# Designing a minibinder against a haloacid dehalogenase

An exposed β-strand poses a double chemical problem: its backbone needs hydrogen-bond partners, while the greasy and charged side chains around it need suitable neighbours. Here the strand belongs to a haloacid dehalogenase from Candidatus Marinimicrobia, and the binder has 65 residues.

Target: MNKSDISPKNIELIVYDFDGVMTDNTALIFEDGTEAVFVNRSDGLAIAKIKEIDIPQVIISTERNSIVTKRGEKLKIPVYQNIGDKLTCLKEVIETHQVSPQNTIYVGNDTNDLEAMKFVGWPIAPKDAHEQIKALAKFITDSPGGSGVIREILDLLTGKL

Starting binder: MTLEQIKRVVKKLSEKAYDGVGLMVSDLDKLTDEQFIELFEWAKAQLKNLGYDGIDYEELDSEDF

This is the structural model for those sequences.
């Protein structure tokens, strides 16, 4: 998709999935439930710069473990974890922030994101997202999950792509 | 590498990013010795998959980064 033909205007909220967006969708999981992932610091810098332009940002995740919470604390953005129905959670977040779905970015990568992505005006997918998700996206990042997706969103928002 | 070297490197990866990527663990302080070894082997494979071939993990143990 040509970035110069489609550019988000007046974005009021950005919602991120965690796994497959902020990570490469791999994890080590021990039998006792302890988990490990790799995250990208470039996302932290990008999230901070998006805050400077007054766009609220949140994470919605199905994950129950403390990694998503710890990441949200380091990024200083709210986390809604252990979510079974991402669309219902998304609607509540949009209502809480009193914003329009049409001015909301949702970044998702897999089929449990489908209904949330249909609901927003700006569905965005990483390069390696599921094909059904990429088919819905208004913008597909050049980066796969975990490799600078949010940096690209910052550049899209600021016209630096 | 000794077990103690492995533990130090894993903790450094979780406390500091390596070239922009950082390890996050849900409960690092409660890992058994065997879990530290498994985590280290997994982390090495993941860093290789992310394009970081040729990391000298003994050098990482001896350096602040």
């Amino acid at each position: 998709m040509n970035k110069s033909d489609i550019s988000p205007k007046n974005i009021e909220l950005i919602v991120y999935d965690f796994d497959g967006v902020m990570t490469d969708n791999t994890a080590l999981i021990f039998e006792d439930g302890t988990e490990a992932v790799f995250v990208n610091r470039s996302d932290g810098l990008a999230i901070a710069k998006i805050k400077e332009i007054d766009i609220p940002q949140v994470i919605i995740s199905t994950e129950r473990n403390s990694i998503v919470t710890k990441r949200g604390e380091k990024l200083k953005i709210p986390v809604y974890q252990n979510i079974g129905d991402k669309l219902t959670c998304l609607k509540e977040v949009i209502e809480t922030h009193q914003v329009s779905p049409q001015n909301t970015i949702y970044v998702g990568n897999d089929t449990n994101d489908l209904e949330a992505m249909k609901f927003v005006g700006w569905p965005i997918a990483p390069k390696d997202a599921h094909e059904q998700i990429k088919a819905l996206a208004k913008f597909i990042t050049d980066s796969p999950g975990g490799s600078g997706v949010i940096r690209e969103i910052l550049d899209l928002l600021t016209g630096k792509l | 590498m000794t077990l103690e070297q492995i533990k130090r490197v894993v903790k450094k990866l979780s406390e500091k990013a390596y070239d922009g990527v950082g390890l996050m663990v849900s409960d690092l302080d409660k890992l058994t010795d065997e879990q530290f070894i498994e985590l280290f082997e997994w982390a090495k494979a993941q860093l290789k998959n992310l394009g970081y071939d040729g990391i000298d993990y003994e050098e990482l143990d001896s350096e602040d980064f």

The binder's strand pairs with the target's, and its second helix lies against target L28, F30 and F38. Every structure and effect here is predicted, not measured. Each candidate is compared with the parent, the best design so far, and all mutations are in the binder.

## A17->Y + G22->I + W42->N

Do these mutations impair binding? Yes, predicted binding is severely impaired. In the second helix, W42 spans target A27, L28, A36, V37 and F38, whereas the small, polar asparagine keeps only L28. Y17 and I22 preserve the old contacts, making the lost indole the likeliest cause.

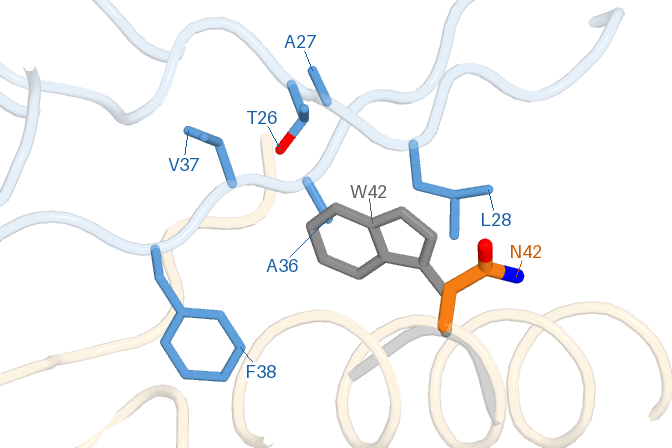
W42->N near target L28 and F38, with the old side chain gray, the new one orange and target residues blue. In every panel, a dashed line is a polar contact in that particular model; only those that persist from model to model count as bonds in the text.

## L31->Y + A43->L + L50->I

Should we expect binding to stay intact or change? It is predicted to change, much for the worse, with no reliable binding arrangement found. In the parent, loop residue L31 rests on target F30 and helical A43 on target F38. Larger side chains may crowd these spots.

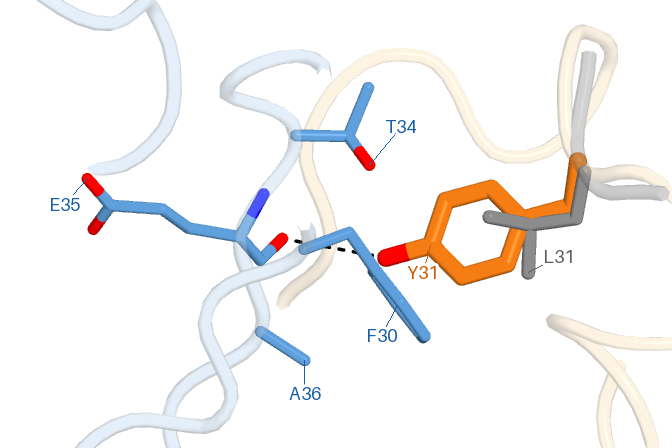
L31->Y near target F30 and T34.

## G22->E + L50->F + S62->K

Does this candidate represent an improvement in binding? Yes, a predicted improvement, and it becomes the parent. On the strand, E22 keeps the backbone hydrogen bond to target V39 and adds a salt bridge to target K74. Helical L50 only grazes target D24, while F50 meets target F38. K62 makes no lasting contact. Either new interaction could help.

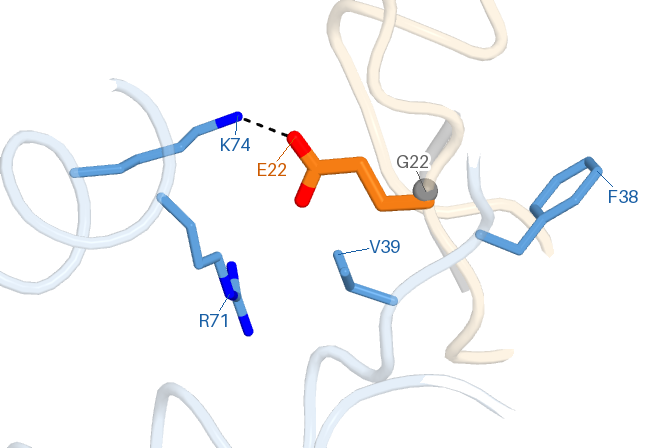
G22->E near target V39, R71 and K74.

## E22->D + V25->I + D27->S

Can we tell whether these mutations damage the interface? Yes, modelled binding likely suffers. The shorter D22 loses the salt bridge to target K74, and binder Q35 loses its hydrogen bond to target D32. I25 gains a backbone bond to target K70, and S27 remains peripheral. No single cause is isolated.

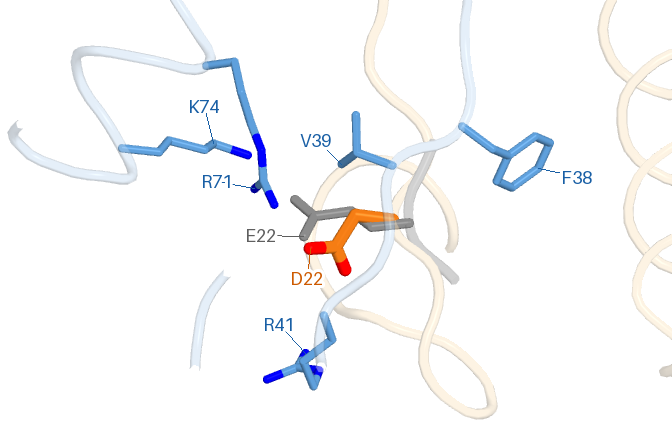
E22->D near target V39 and K74.

## L23->R + Q46->V + F50->Y

Is binding impaired here? Yes, the prediction is far worse, and the binder cannot be placed with confidence. All three original side chains touch target F38, and Q46 also hydrogen-bonds to target T26. Putting arginine's charge into this greasy cluster is plausibly costly.

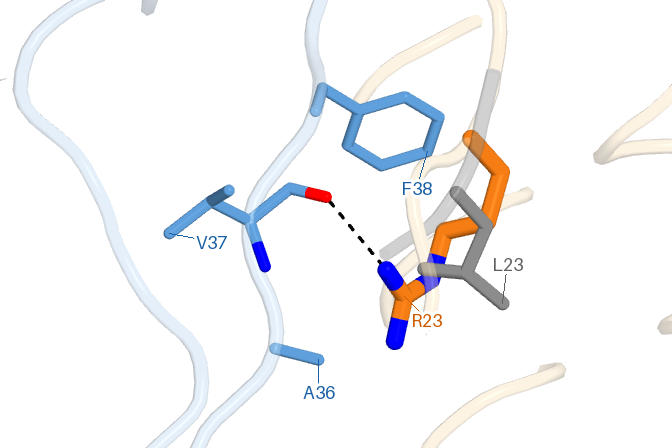
L23->R near target A36, V37 and F38.

## E22->V + W42->Q + F50->Y

Do these mutations leave binding intact or change it? Predicted binding worsens greatly, leaving no trustworthy complex. Valine cannot form the salt bridge to target K74, and glutamine, like asparagine earlier, lacks the broad ring that W42 lays across the target's strands.

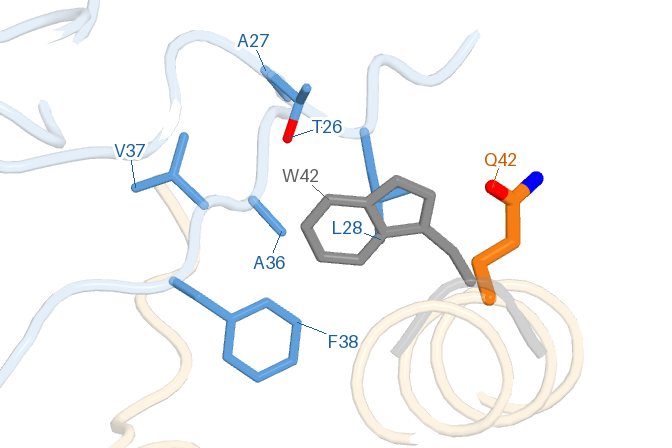
W42->Q near target L28, A36 and F38.

## L23->Q + V25->S + L31->A

Is this an improvement in binding? No, it is a large predicted regression, with the binder's position uncertain. The leucines that cover target F38 and F30 become polar and small, respectively, while V25 has only light contacts to lose. Reduced hydrophobic burial is a reasonable explanation.

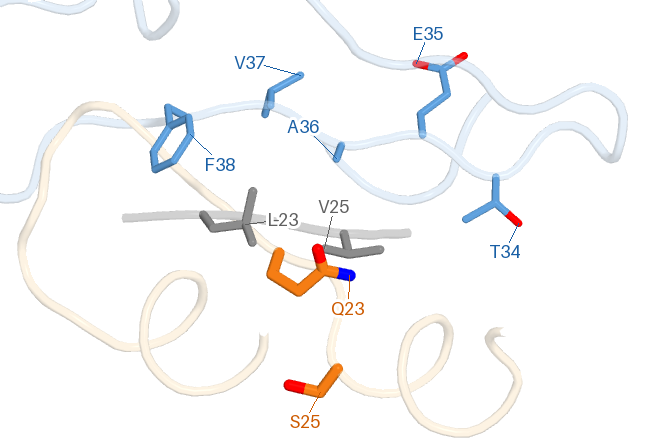
L23->Q + V25->S, laid onto the parent's pose, near target A36 and F38.

## V21->A + V25->N + L31->S

Does this combination damage the interface? Yes, binding likely suffers badly in the model. On the strand, A21 still touches target F38, and N25 gains contact with target A36 and a backbone bond to target K70. However, S31 lets go of target F30, which may outweigh those gains.

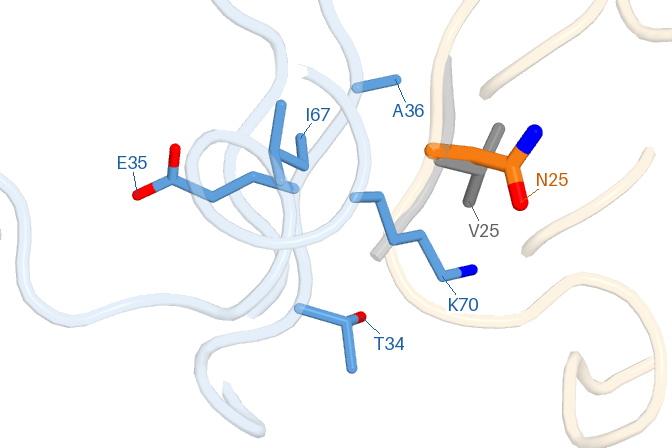
V25->N near target A36 and K70.

## V21->R + L23->F + D27->N

Do these mutations weaken binding? Yes, sharply, according to the prediction. R21 and F23 keep target F38 covered, and F23 adds target A36. R21 hydrogen-bonds to target G146 and S147, and N27 to target T34. Yet binder L31 leaves target F30, so the bulkier strand may shift the binder's seating.

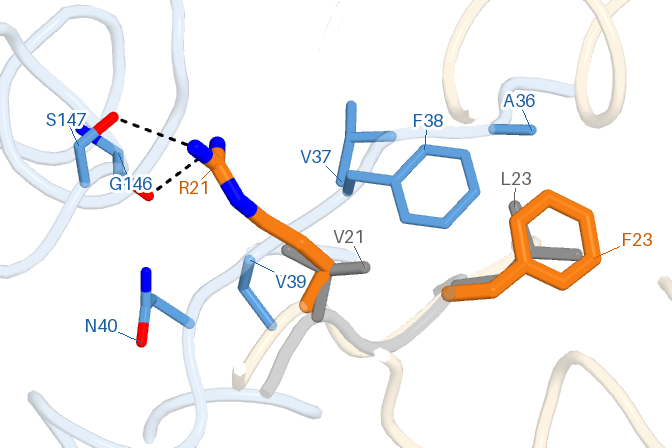
V21->R + L23->F near target F38, G146 and S147.

## E22->M + W42->V + A43->F

Should binding hold or change? It is expected to change, greatly for the worse, and no convincing complex emerges. M22 cannot pair with the charge of target K74. Valine is hydrophobic but probably too small to replace W42, while phenylalanine may overfill alanine's place against target F38.

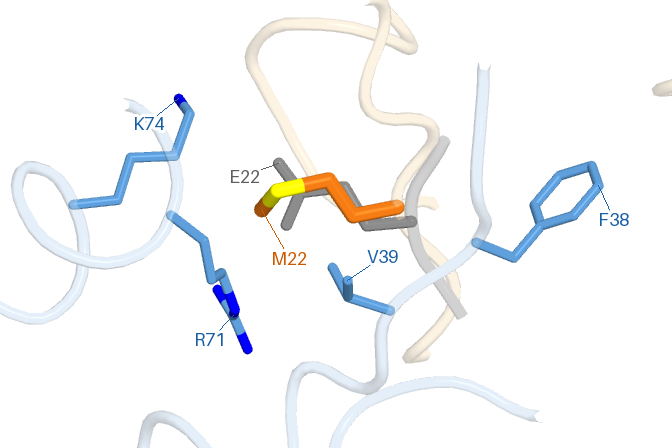
E22->M near target V39 and K74.

## E22->F + M24->A + S26->T

Does this candidate bind better? No, predicted binding regresses. F22 trades the salt bridge for packing on target V39, N40, R41 and R71. A24 keeps the backbone bond to target V37 but loses methionine's contacts with target V39, I67, K70 and R71. T26 loses target S66 and I67. A looser grip on the target's helix may be responsible.

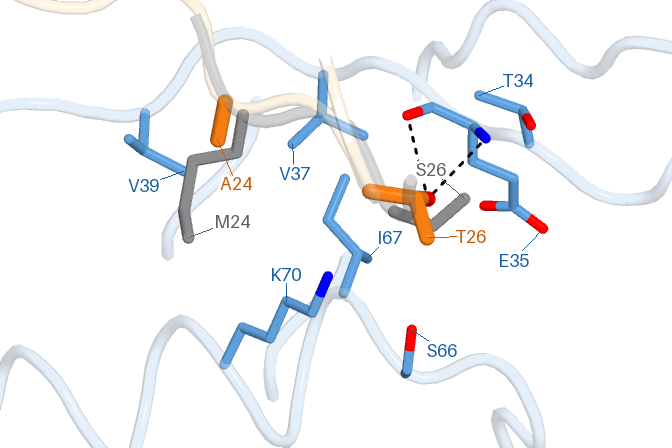
S26->T + M24->A near target S66, I67 and K70.

## L23->R + S26->H + E38->F

Is the interface harmed? Yes, modelled binding likely suffers heavily, with no dependable placement. Arginine again replaces the leucine on target F38, and helical E38, which lies on target F30, becomes aromatic. Histidine may be too large for the loop position where S26 hydrogen-bonds to target E35, S66 and K70.

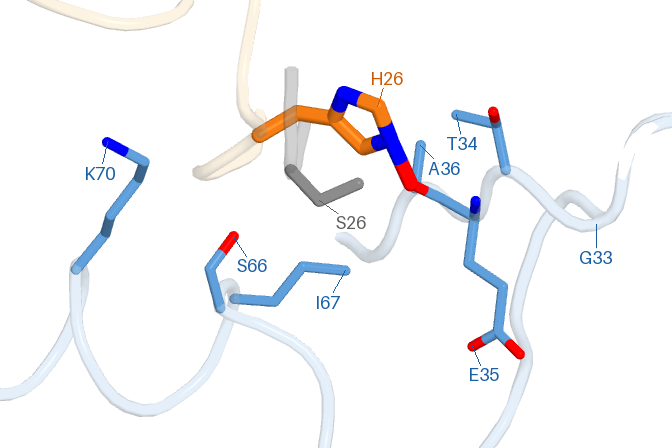
S26->H near target E35, S66 and K70.

## E22->G + D29->E + F50->M

Do these mutations impair binding? No, predicted binding is about the same, and the parent stays. G22 keeps the backbone bond to target V39, M50 still touches target F38, and position 29 remains off the interface. The salt bridge to target K74 disappears, suggesting that it is dispensable and does not by itself explain earlier outcomes.

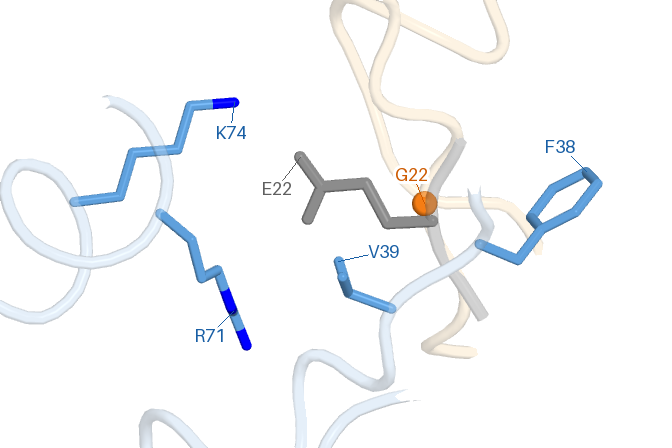
E22->G near target V39 and K74.

## M24->E + S26->A + A43->K

Will binding stay as it is or change? The prediction turns far worse, and the binding arrangement is unresolved. Charges replace nonpolar side chains against target V39 and I67 (position 24) and F38 (position 43), which probably disfavors burial. A26 also lacks serine's hydrogen-bonding hydroxyl.

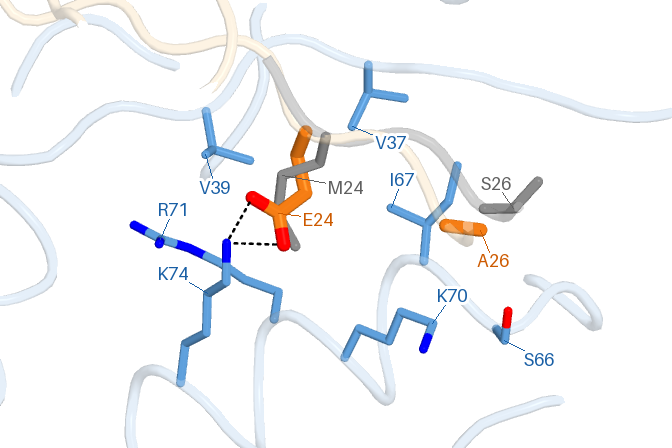
M24->E + S26->A near target V39, I67 and K70.

## L23->F + M24->A + V25->K

Does this candidate improve binding? No, it is a steep predicted regression, without a credible complex. Along the strand, F23 adds bulk by target F38, A24 removes methionine's reach to the target's helix, and K25 brings positive charge near target K70. Any could contribute.

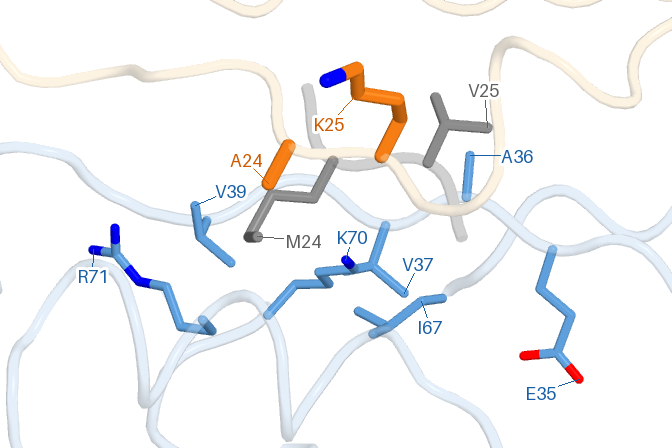
M24->A + V25->K near target V39, I67 and K70.

## D19->G + I37->L + E59->K

Do these mutations damage the interface? No, predicted binding likely benefits, and this candidate becomes the parent. None of the original residues contacts the target steadily, and afterwards only G19 brushes target R41, so contacts do not explain the gain. Glycine may ease the turn into the binder's strand.

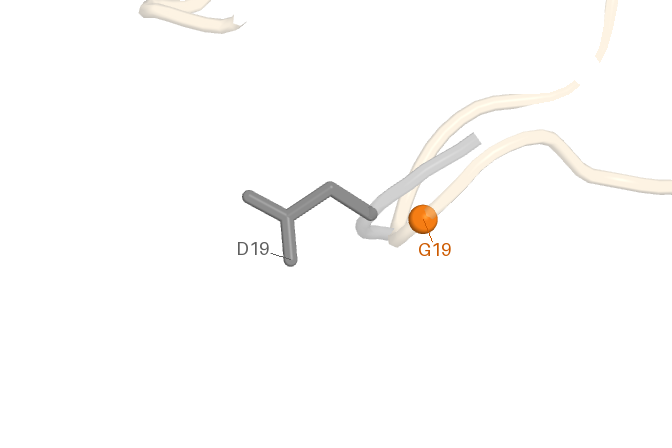
D19->G, with no target residue close enough to be drawn.

## D27->Q + Q35->Y + L39->W

Does this trio impair binding? Yes, predicted binding falls steeply, and the binder finds no well-defined position. D27 is peripheral, but helical Q35 touches target F30 and hydrogen-bonds to target D32, while L39 rests on target L28. Two large rings may not fit there.

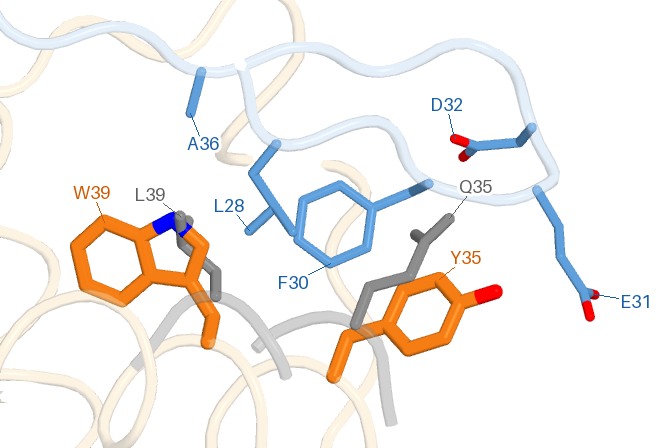
L39->W + Q35->Y near target L28, F30 and D32.

## V21->F + L23->Y + E38->W

Should we expect binding to hold or shift? It shifts, far for the worse in the prediction. F21 and Y23 still meet target F38, and W38 meets target F30. Binder E22 gains a salt bridge to target R71, while binder M24 loses target I67. Crowding is possible, though these modest changes hardly explain the drop.

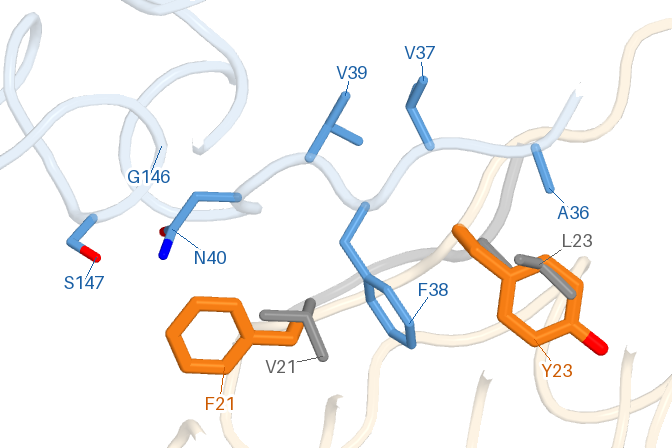
V21->F + L23->Y near target A36, F38 and N40.

## M24->F + Q35->I + Q46->K

Is this candidate an improvement? No, it is a predicted regression. F24 loses target I67, I35 cannot hydrogen-bond to target D32, and binder L31 leaves target F30. K46 gains a salt bridge to target D24 and a hydrogen bond to target T26, apparently too little to compensate.

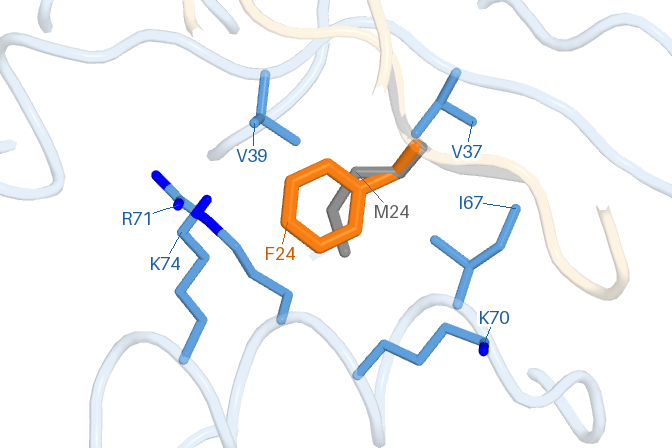
M24->F near target V39, I67 and K70.

## What this target wants from a binder

The best design carries D19->G + G22->E + I37->L + L50->F + E59->K + S62->K. It is predicted to bind far better than the start, with a confidently modelled interface.

Final binder: MTLEQIKRVVKKLSEKAYGGVELMVSDLDKLTDEQFLELFEWAKAQLKNFGYDGIDYEKLDKEDF

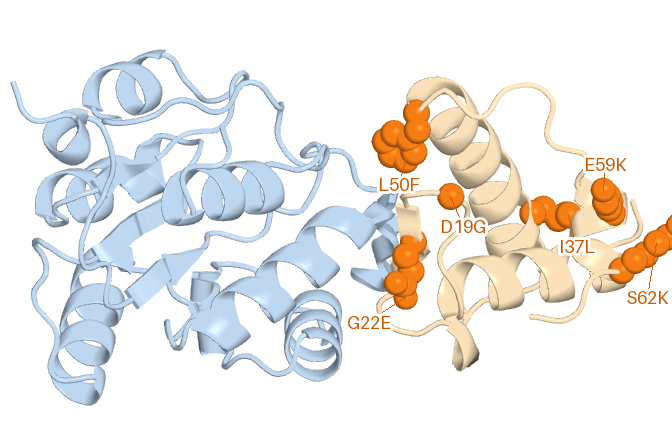
The final complex, with the target pale blue, the binder pale orange and side chains that differ from the start as orange spheres.

Because mutations come in threes, single-position preferences are inferences. The predictions favor backbone pairing of binder positions 20, 22, 24 and 26 with target R41, V39, V37 and E35. They favor flexible, hydrophobic M24 and small, hydroxyl-bearing S26 against the target's helix. Position 22 accommodates glutamate or glycine.

They also favor a fitted, largely nonpolar cover for target F38: broad W42, aliphatic V21, L23 and L47, small A43, the side chain of Q46, and phenylalanine or methionine at 50. Binder L31 and L39 cover target F30 and L28, with Q35 bonding to target D32.

The changes to avoid, by these predictions, are shrinking W42, M24 or L31, putting charge into the hydrophobic cluster, and adding bulk at 21, 23 or 43. Extra polar contacts do not appear to repay lost packing.